# Side-chain swaps in a minibinder against a blue light sensor protein

Target, a blue light sensor protein from a Rhodobacterales bacterium: MLETKIKYLIYVSTPFGFNKKNINSILEISNLNNKKNSITGCLIYRSDLYLQYLEGPSKELENTYNKILNDKRHSNIKKLSENNSKRRLFASWAMRGDPLITSMWNNKDVMEGTVKKLNPAEAFKIFETVSREIDQFN

Starting minibinder, 65 residues: NKRLRGIFEDFLMEFESLFRRFKEALRRVAASGEGSEARSRRIREKFLERAAKILKNFIDDVKNL

Predicted complex (target, then binder):
Amino acid sequence: MLETKIKYLIYVSTPFGFNKKNINSILEISNLNNKKNSITGCLIYRSDLYLQYLEGPSKELENTYNKILNDKRHSNIKKLSENNSKRRLFASWAMRGDPLITSMWNNKDVMEGTVKKLNPAEAFKIFETVSREIDQFN
Amino acid sequence: NKRLRGIFEDFLMEFESLFRRFKEALRRVAASGEGSEARSRRIREKFLERAAKILKNFIDDVKNL
Repeated sequence: MLETKIKYLIYVSTPFGFNKKNINSILEISNLNNKKNSITGCLIYRSDLYLQYLEGPSKELENTYNKILNDKRHSNIKKLSENNSKRRLFASWAMRGDPLITSMWNNKDVMEGTVKKLNPAEAFKIFETVSREIDQFN
Repeated sequence: NKRLRGIFEDFLMEFESLFRRFKEALRRVAASGEGSEARSRRIREKFLERAAKILKNFIDDVKNL
């Protein structure tokens, strides 16, 4: 039954204390915790932006998001989308980490709040595209 | 300054990730053997296109400081 009980959520936030060492630590800890909670997802990261997709069972997802809201490593957190889902986009990834490979936004766009203005469909499409481009050289 | 450092770090991370994936893609094509020259050419062309975009965005970000 449980494949029809999956939810996802997408949020954007502003990093605090950004560097590559900190990102590797976030990804490592997220992989451990998410595996325990049957959560999968993708973190798109930049020095000025976190954009994250999480999916899994409703209760575990809610608990994980509450921890994210209290995490001191970022601020200005906004949920862009949340919905039920029939299937996982990132089933093989407790937490996939990805820099913003396509450079969809420059620093000015981020500072002006362009990413926070994404509607739910636009936000989901970004992660759907990322999930389909496992090897961007296909 | 902090803003410039962030812009530079984003550029390095994006380019490093692109280059790593580019090398891996070429390696997989070489291992497959069949049709590898046409596929390798497409991979190189896509790498150049994406590298140019990353560089352009980096330059724009620096200019907007």

The site spans the target's Phe18 to Lys20, Tyr45 to Asp48, a largely loop segment from Arg96 to Asn107, and the surroundings of Phe137. Two binder helices lie against it. All structures and outcomes here are computed, so they are presumably reasonable estimates, but none is a measurement.

## E14Q and D61N

Relative to the starting design, E14Q with D61N strengthens the predicted association, and this candidate becomes the current lead. On helix 1, Gln14 exchanges target Leu100 and Ser103 for Pro99; on helix 2, Asn61 keeps the aspartate's contacts with target Asn106 and Asn107. Both swaps remove negative charge, and neither can be credited alone.

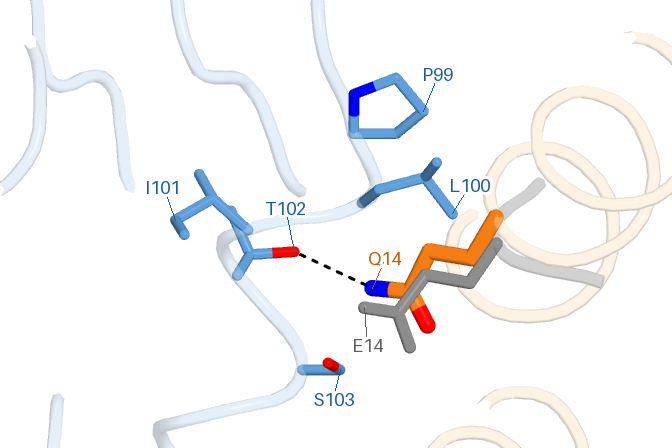
E14Q, with the old side chain gray, the new one orange and target Pro99 to Ser103 blue. Each close-up shows one of several predicted models, with close polar atoms joined by dashes; only those that persist from model to model count as bonds in the text.

## D10E and R21Y

The D10E and R21Y candidate's modelled affinity is seemingly lower than the current lead's. Glu10 keeps its hydrogen bonds to target Ser47 and reaches Phe18. Tyr21 meets target Leu100 and Ile134 but gives up the Asp98 salt bridge and Phe137. Binder Leu18, Asn57 and Asn61 also lose packing, which may outweigh the additions.

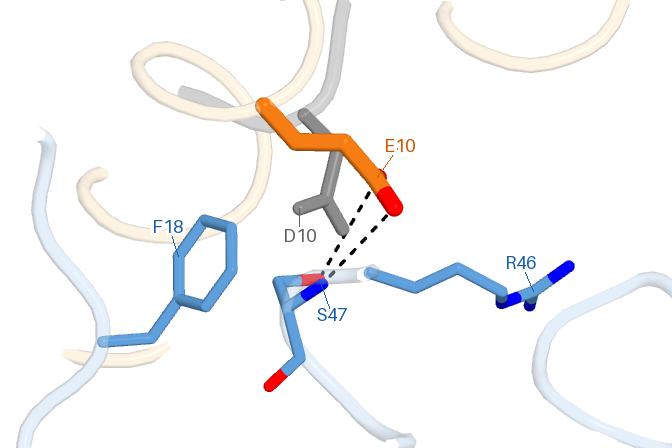
D10E beside target Phe18, Arg46 and Ser47.

## G6T and Q14V

The binding prediction for G6T with Q14V is a loss. Gly6 otherwise hydrogen-bonds through its backbone to target Ser47, and Gln14 rests on target Pro99. Both replacements are β-branched and generally suit helices poorly, but the complex cannot be modelled reliably, so contacts offer no explanation.

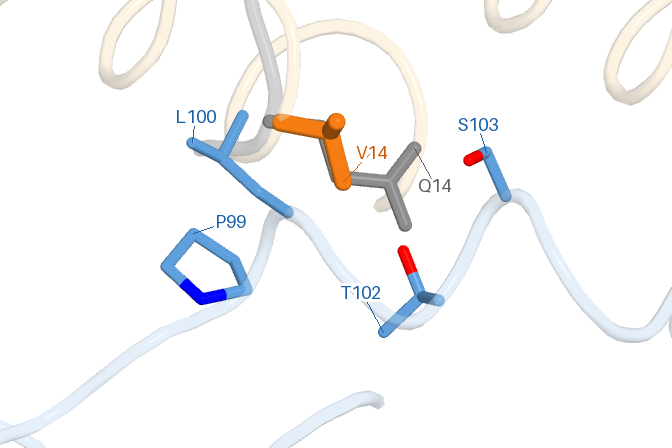
Q14V with target Pro99, Leu100, Thr102 and Ser103.

## A25F and N61T

For predicted binding, A25F with N61T is harmful. Phe25 adds target Ile134 to the existing Phe137 contact, while Thr61 loses target Asn106 and the hydrogen bond to the Asn107 backbone. Threonine may lack the reach that position 61 needs.

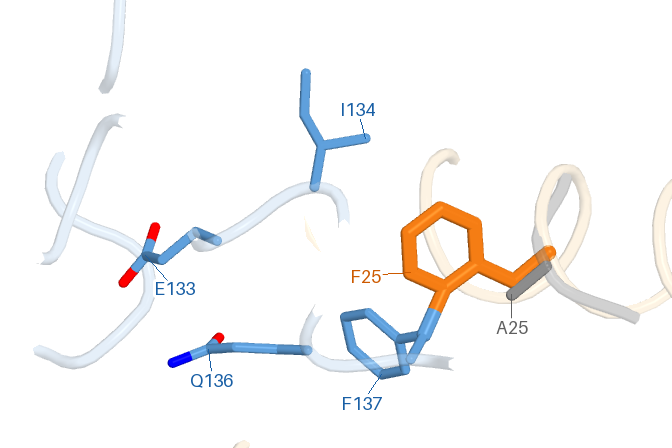
A25F near target Ile134 and Phe137.

## R42K, R50M and N57Y

With R42K, R50M and N57Y, computed binding holds about steady, and the lead stays. Tyr57 trades target Ser103 for a hydrogen bond to Arg46 and packing against Arg46 and Met104, perhaps an even exchange. Binder positions 42 and 50 remain marginal to the interface.

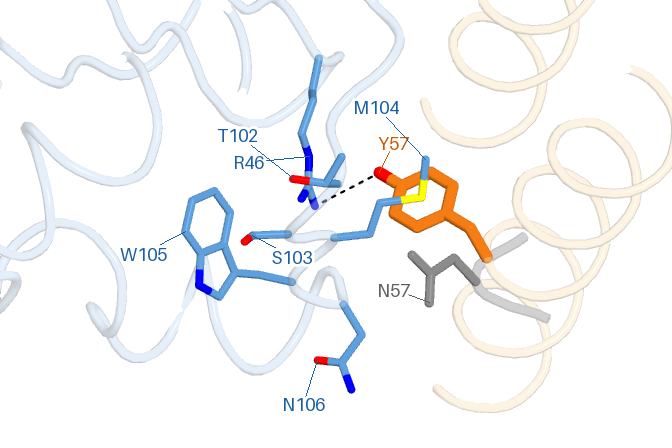
N57Y among target Arg46, Ser103 and Met104.

## F47I and N61P

Relative to the current lead, F47I with N61P weakens the modelled association. Ile47 loses target Phe137, as do binder Leu18 and Phe22. Pro61 loses target Asn106 and Asn107; it cannot donate a hydrogen bond and may distort helix 2. Either swap could be responsible.

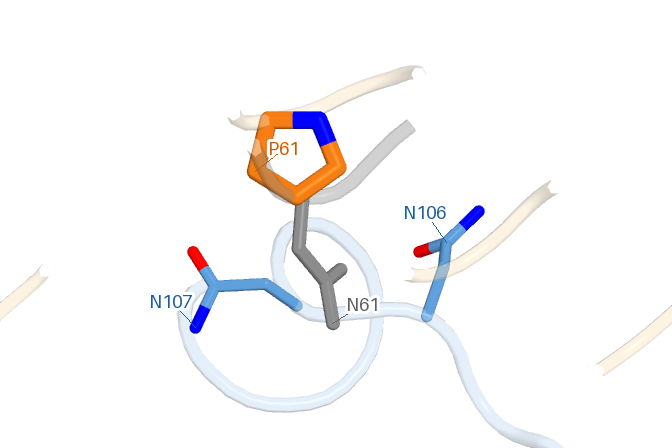
N61P opposite target Asn106 and Asn107.

## S17F

The S17F candidate's predicted affinity appears higher, and it becomes the lead. Where serine meets only target Pro99, the ring also covers Leu100. Burying more of this nonpolar loop surface plausibly outweighs the lost salt bridge between binder Arg21 and target Asp98.

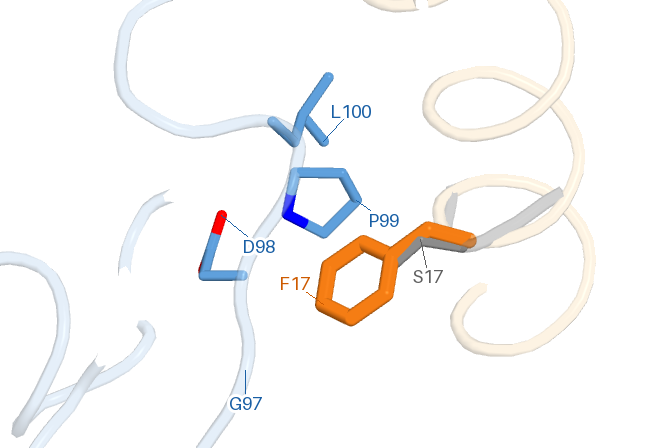
S17F beside target Gly97 to Leu100.

## E9M and R50Y

The computed call for E9M with R50Y is a gain, and both are kept. Met9 lies against target Phe18 and Asn19, which glutamate only grazes. Tyr50 replaces a glancing contact at target Gln136 with packing on Ile101. Each helix thus gains nonpolar contact, a likely source of the benefit.

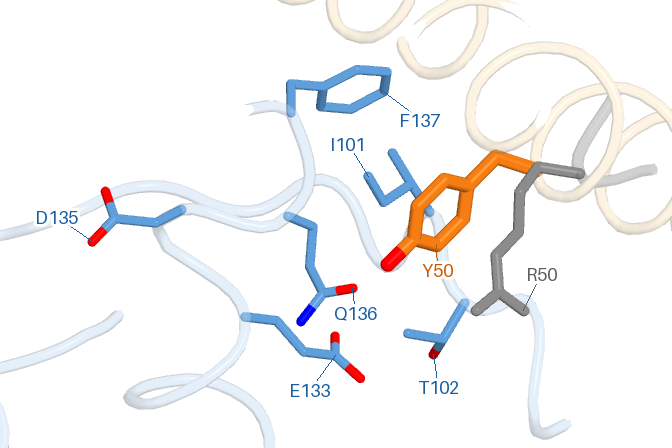
R50Y with target Ile101, Gln136 and Phe137.

## R3K and N57L

For modelled binding, R3K with N57L is essentially inconsequential, and neither is kept. Lys3 loses the hydrogen bond to target Asn107. Leu57 retains target Asn106 but loses Ser103 and the bond to the Trp105 backbone. These polar contacts seem to contribute little net binding.

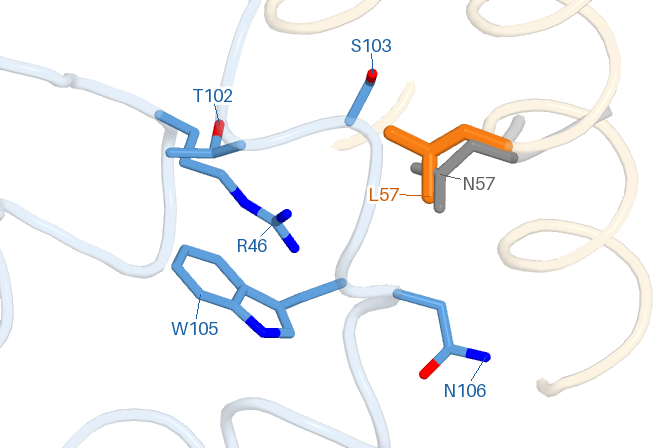
N57L near target Ser103, Trp105 and Asn106.

## L18R and R42L

With L18R and R42L, predicted binding worsens sharply. Position 18 shifts from target Phe137 to Ile101, binder Phe17 loses its own contact with that isoleucine, and binder Gln14 and Arg21 lose hydrogen bonds to the target backbone. Position 42 has no lasting contact either way, so a charge in a nonpolar patch is the likelier cause.

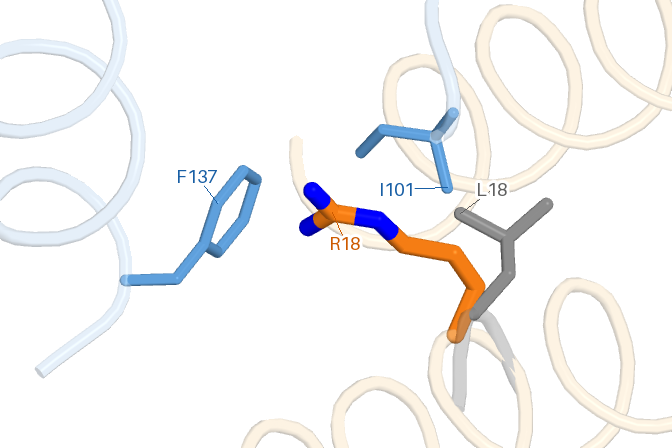
L18R with target Ile101 and Phe137.

## K2Q, G6N and L12E

Together, K2Q, G6N and L12E strengthen the predicted association and enter the lead. Glu12 forms a salt bridge with target Lys20, where leucine has no consistent partner. Asn6 packs against target Ser47 in place of glycine's backbone bond, and position 2 stays off the interface. The charge pair is an appealing explanation, but it is not tested alone.

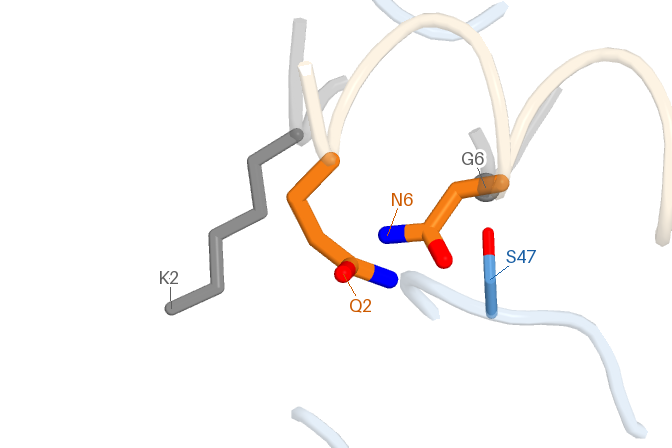
G6N and K2Q, shown with target Ser47.

## R28E and N64W

The R28E and N64W candidate's computed affinity seems higher than the current lead's, so both swaps carry forward. Asn64 only brushes target Lys108, whereas Trp64 spreads over Asn107, Lys108 and Met111, a helical surface suited to a broad ring. Glu28 hardly reaches target Asn138, and binder Leu18 gains target Ile101.

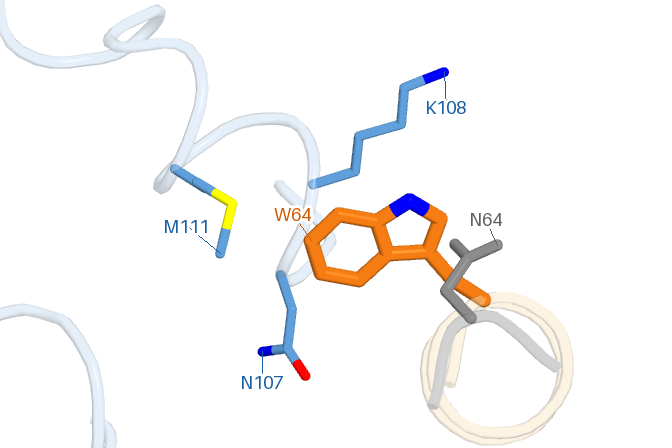
N64W beside target Asn107, Lys108 and Met111.

## K53M

The prediction for K53M is a loss of binding. Neither side chain does more than skim the target near Ser103, so the effect may be indirect. Binder Phe17 and Leu18 lose target Ile101, packing shifts toward target Leu100, and binder Gln14 loses its bond to that leucine's backbone.

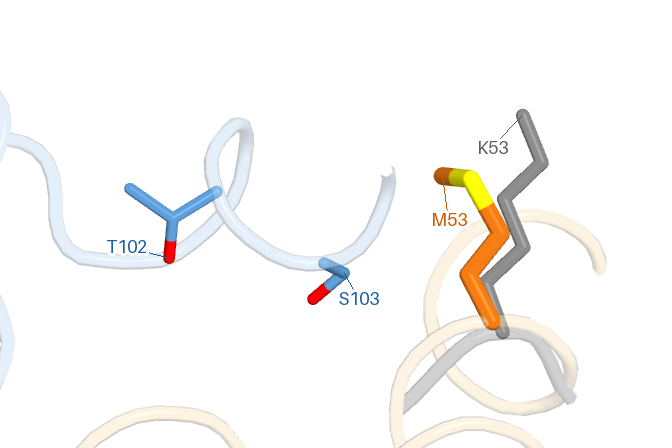
K53M near target Thr102 and Ser103.

## W64D

For expected binding, W64D is harmful. The small, charged aspartate gives up target Asn107 and Met111 and scarcely meets Lys108, while binder Phe17 and Leu18 again lose target Ile101. This single swap supports a contribution from the tryptophan itself.

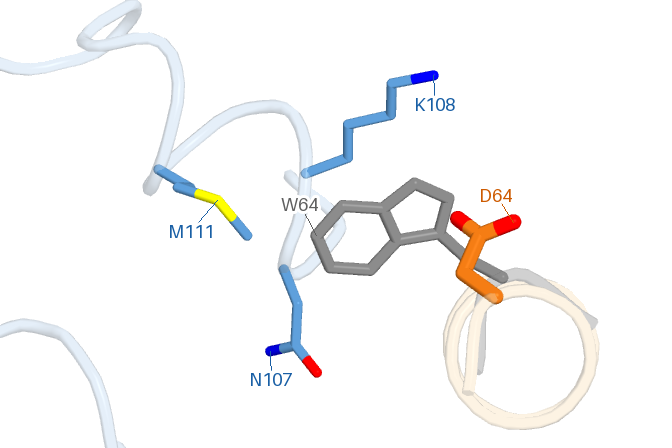
W64D with target Asn107, Lys108 and Met111.

## Q14A and R42M

With Q14A and R42M, modelled binding worsens. Alanine cannot reproduce glutamine's hydrogen bonds to the backbone of target Pro99 and Leu100, and neighbouring packing slips from target Ile101 to Leu100. Binder position 42 is peripheral, so the missing amide probably matters more.

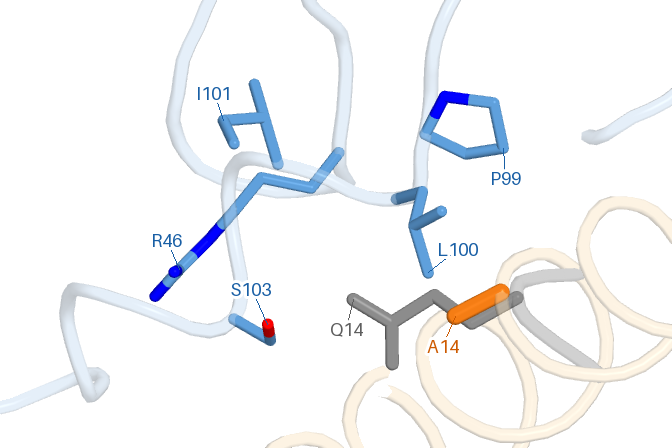
Q14A beside target Pro99, Leu100 and Ile101.

## N6A, K46R and K53L

Relative to the current lead, N6A, K46R and K53L weaken the computed association. Ala6 largely leaves target Ser47, and Arg46 of the binder keeps target Phe137 but loses the Gln136 hydrogen bond. New packing of Leu53 against target Thr102 apparently does not compensate.

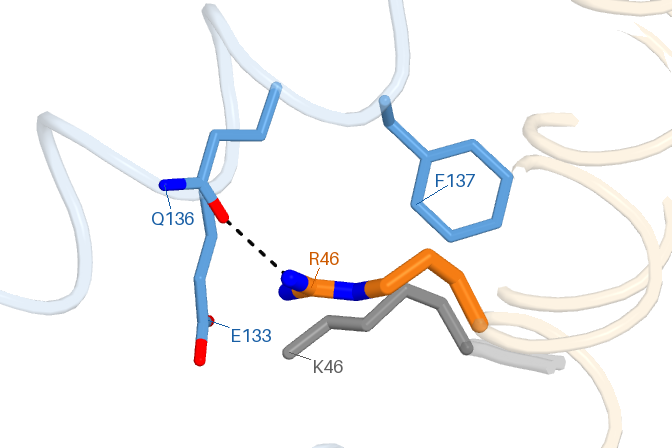
K46R near target Glu133, Gln136 and Phe137.

## K46H and K53Y

The K46H and K53Y candidate's predicted affinity appears far lower. His46 meets target Glu133 and Phe137, and Tyr53 meets target Ser103, but the bond to target Gln136 disappears. Binder Gln14, Phe17 and Leu18 lose the same loop contacts as with K53M. These changes do not fully explain so large a drop.

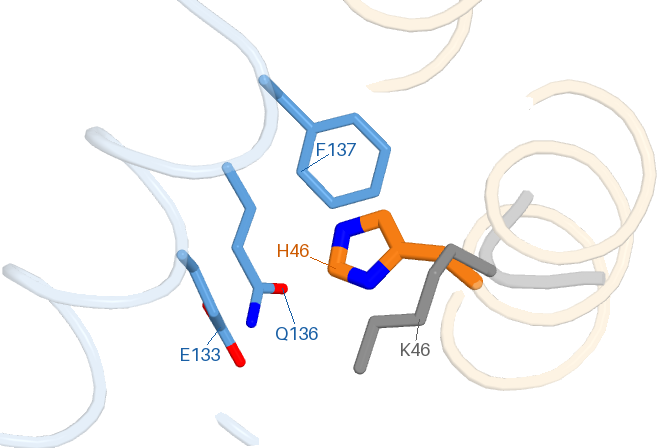
K46H with target Glu133, Gln136 and Phe137.

## The accumulated swaps

The best design is the lead established by R28E and N64W, which also carries K2Q, G6N, E9M, L12E, E14Q, S17F, R50Y and D61N. It is predicted to bind far better than the start, with a confidently modelled interface.

Final sequence: NQRLRNIFMDFEMQFEFLFRRFKEALREVAASGEGSEARSRRIREKFLEYAAKILKNFIDNVKWL

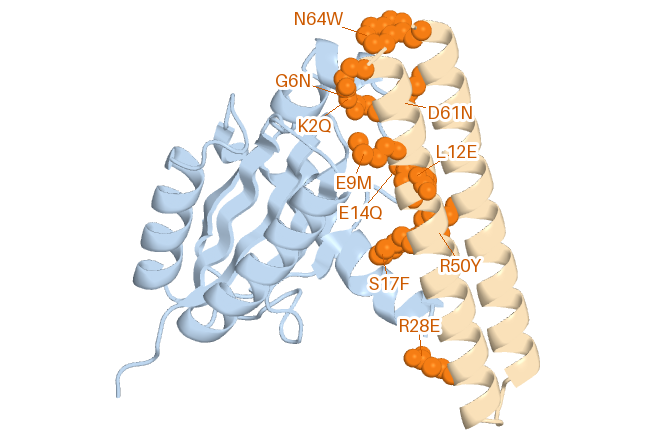
The final complex, with the target pale blue, the binder pale orange and swapped side chains as orange spheres.

## What the target wants

The predictions favor nonpolar and aromatic side chains around target Pro99, Ile101 and Phe137, supplied by binder Phe17, Leu18, Ile43 and Tyr50, and a broad ring at position 64 over target Asn107, Lys108 and Met111. Phe17 and Trp64 have support from single swaps; most other preferences are inferred from combinations.

Around this core, they favor Gln14 and Asn61 for bonding to the target backbone, and Lys46 for reaching target Gln136. On helix 1, Met9 and Met13 cover target Phe18, Asn6 and Asp10 meet target Ser47, and Glu12 and Glu16 pair with target Lys20. Binder position 57 appears tolerant.

The predictions disfavor a charge at binder position 18, aspartate at 64, small nonpolar residues at 14, threonine or proline at 61, and hydrophobic replacements for Lys53. Added packing does not seem to help when it costs contact with target Ile101.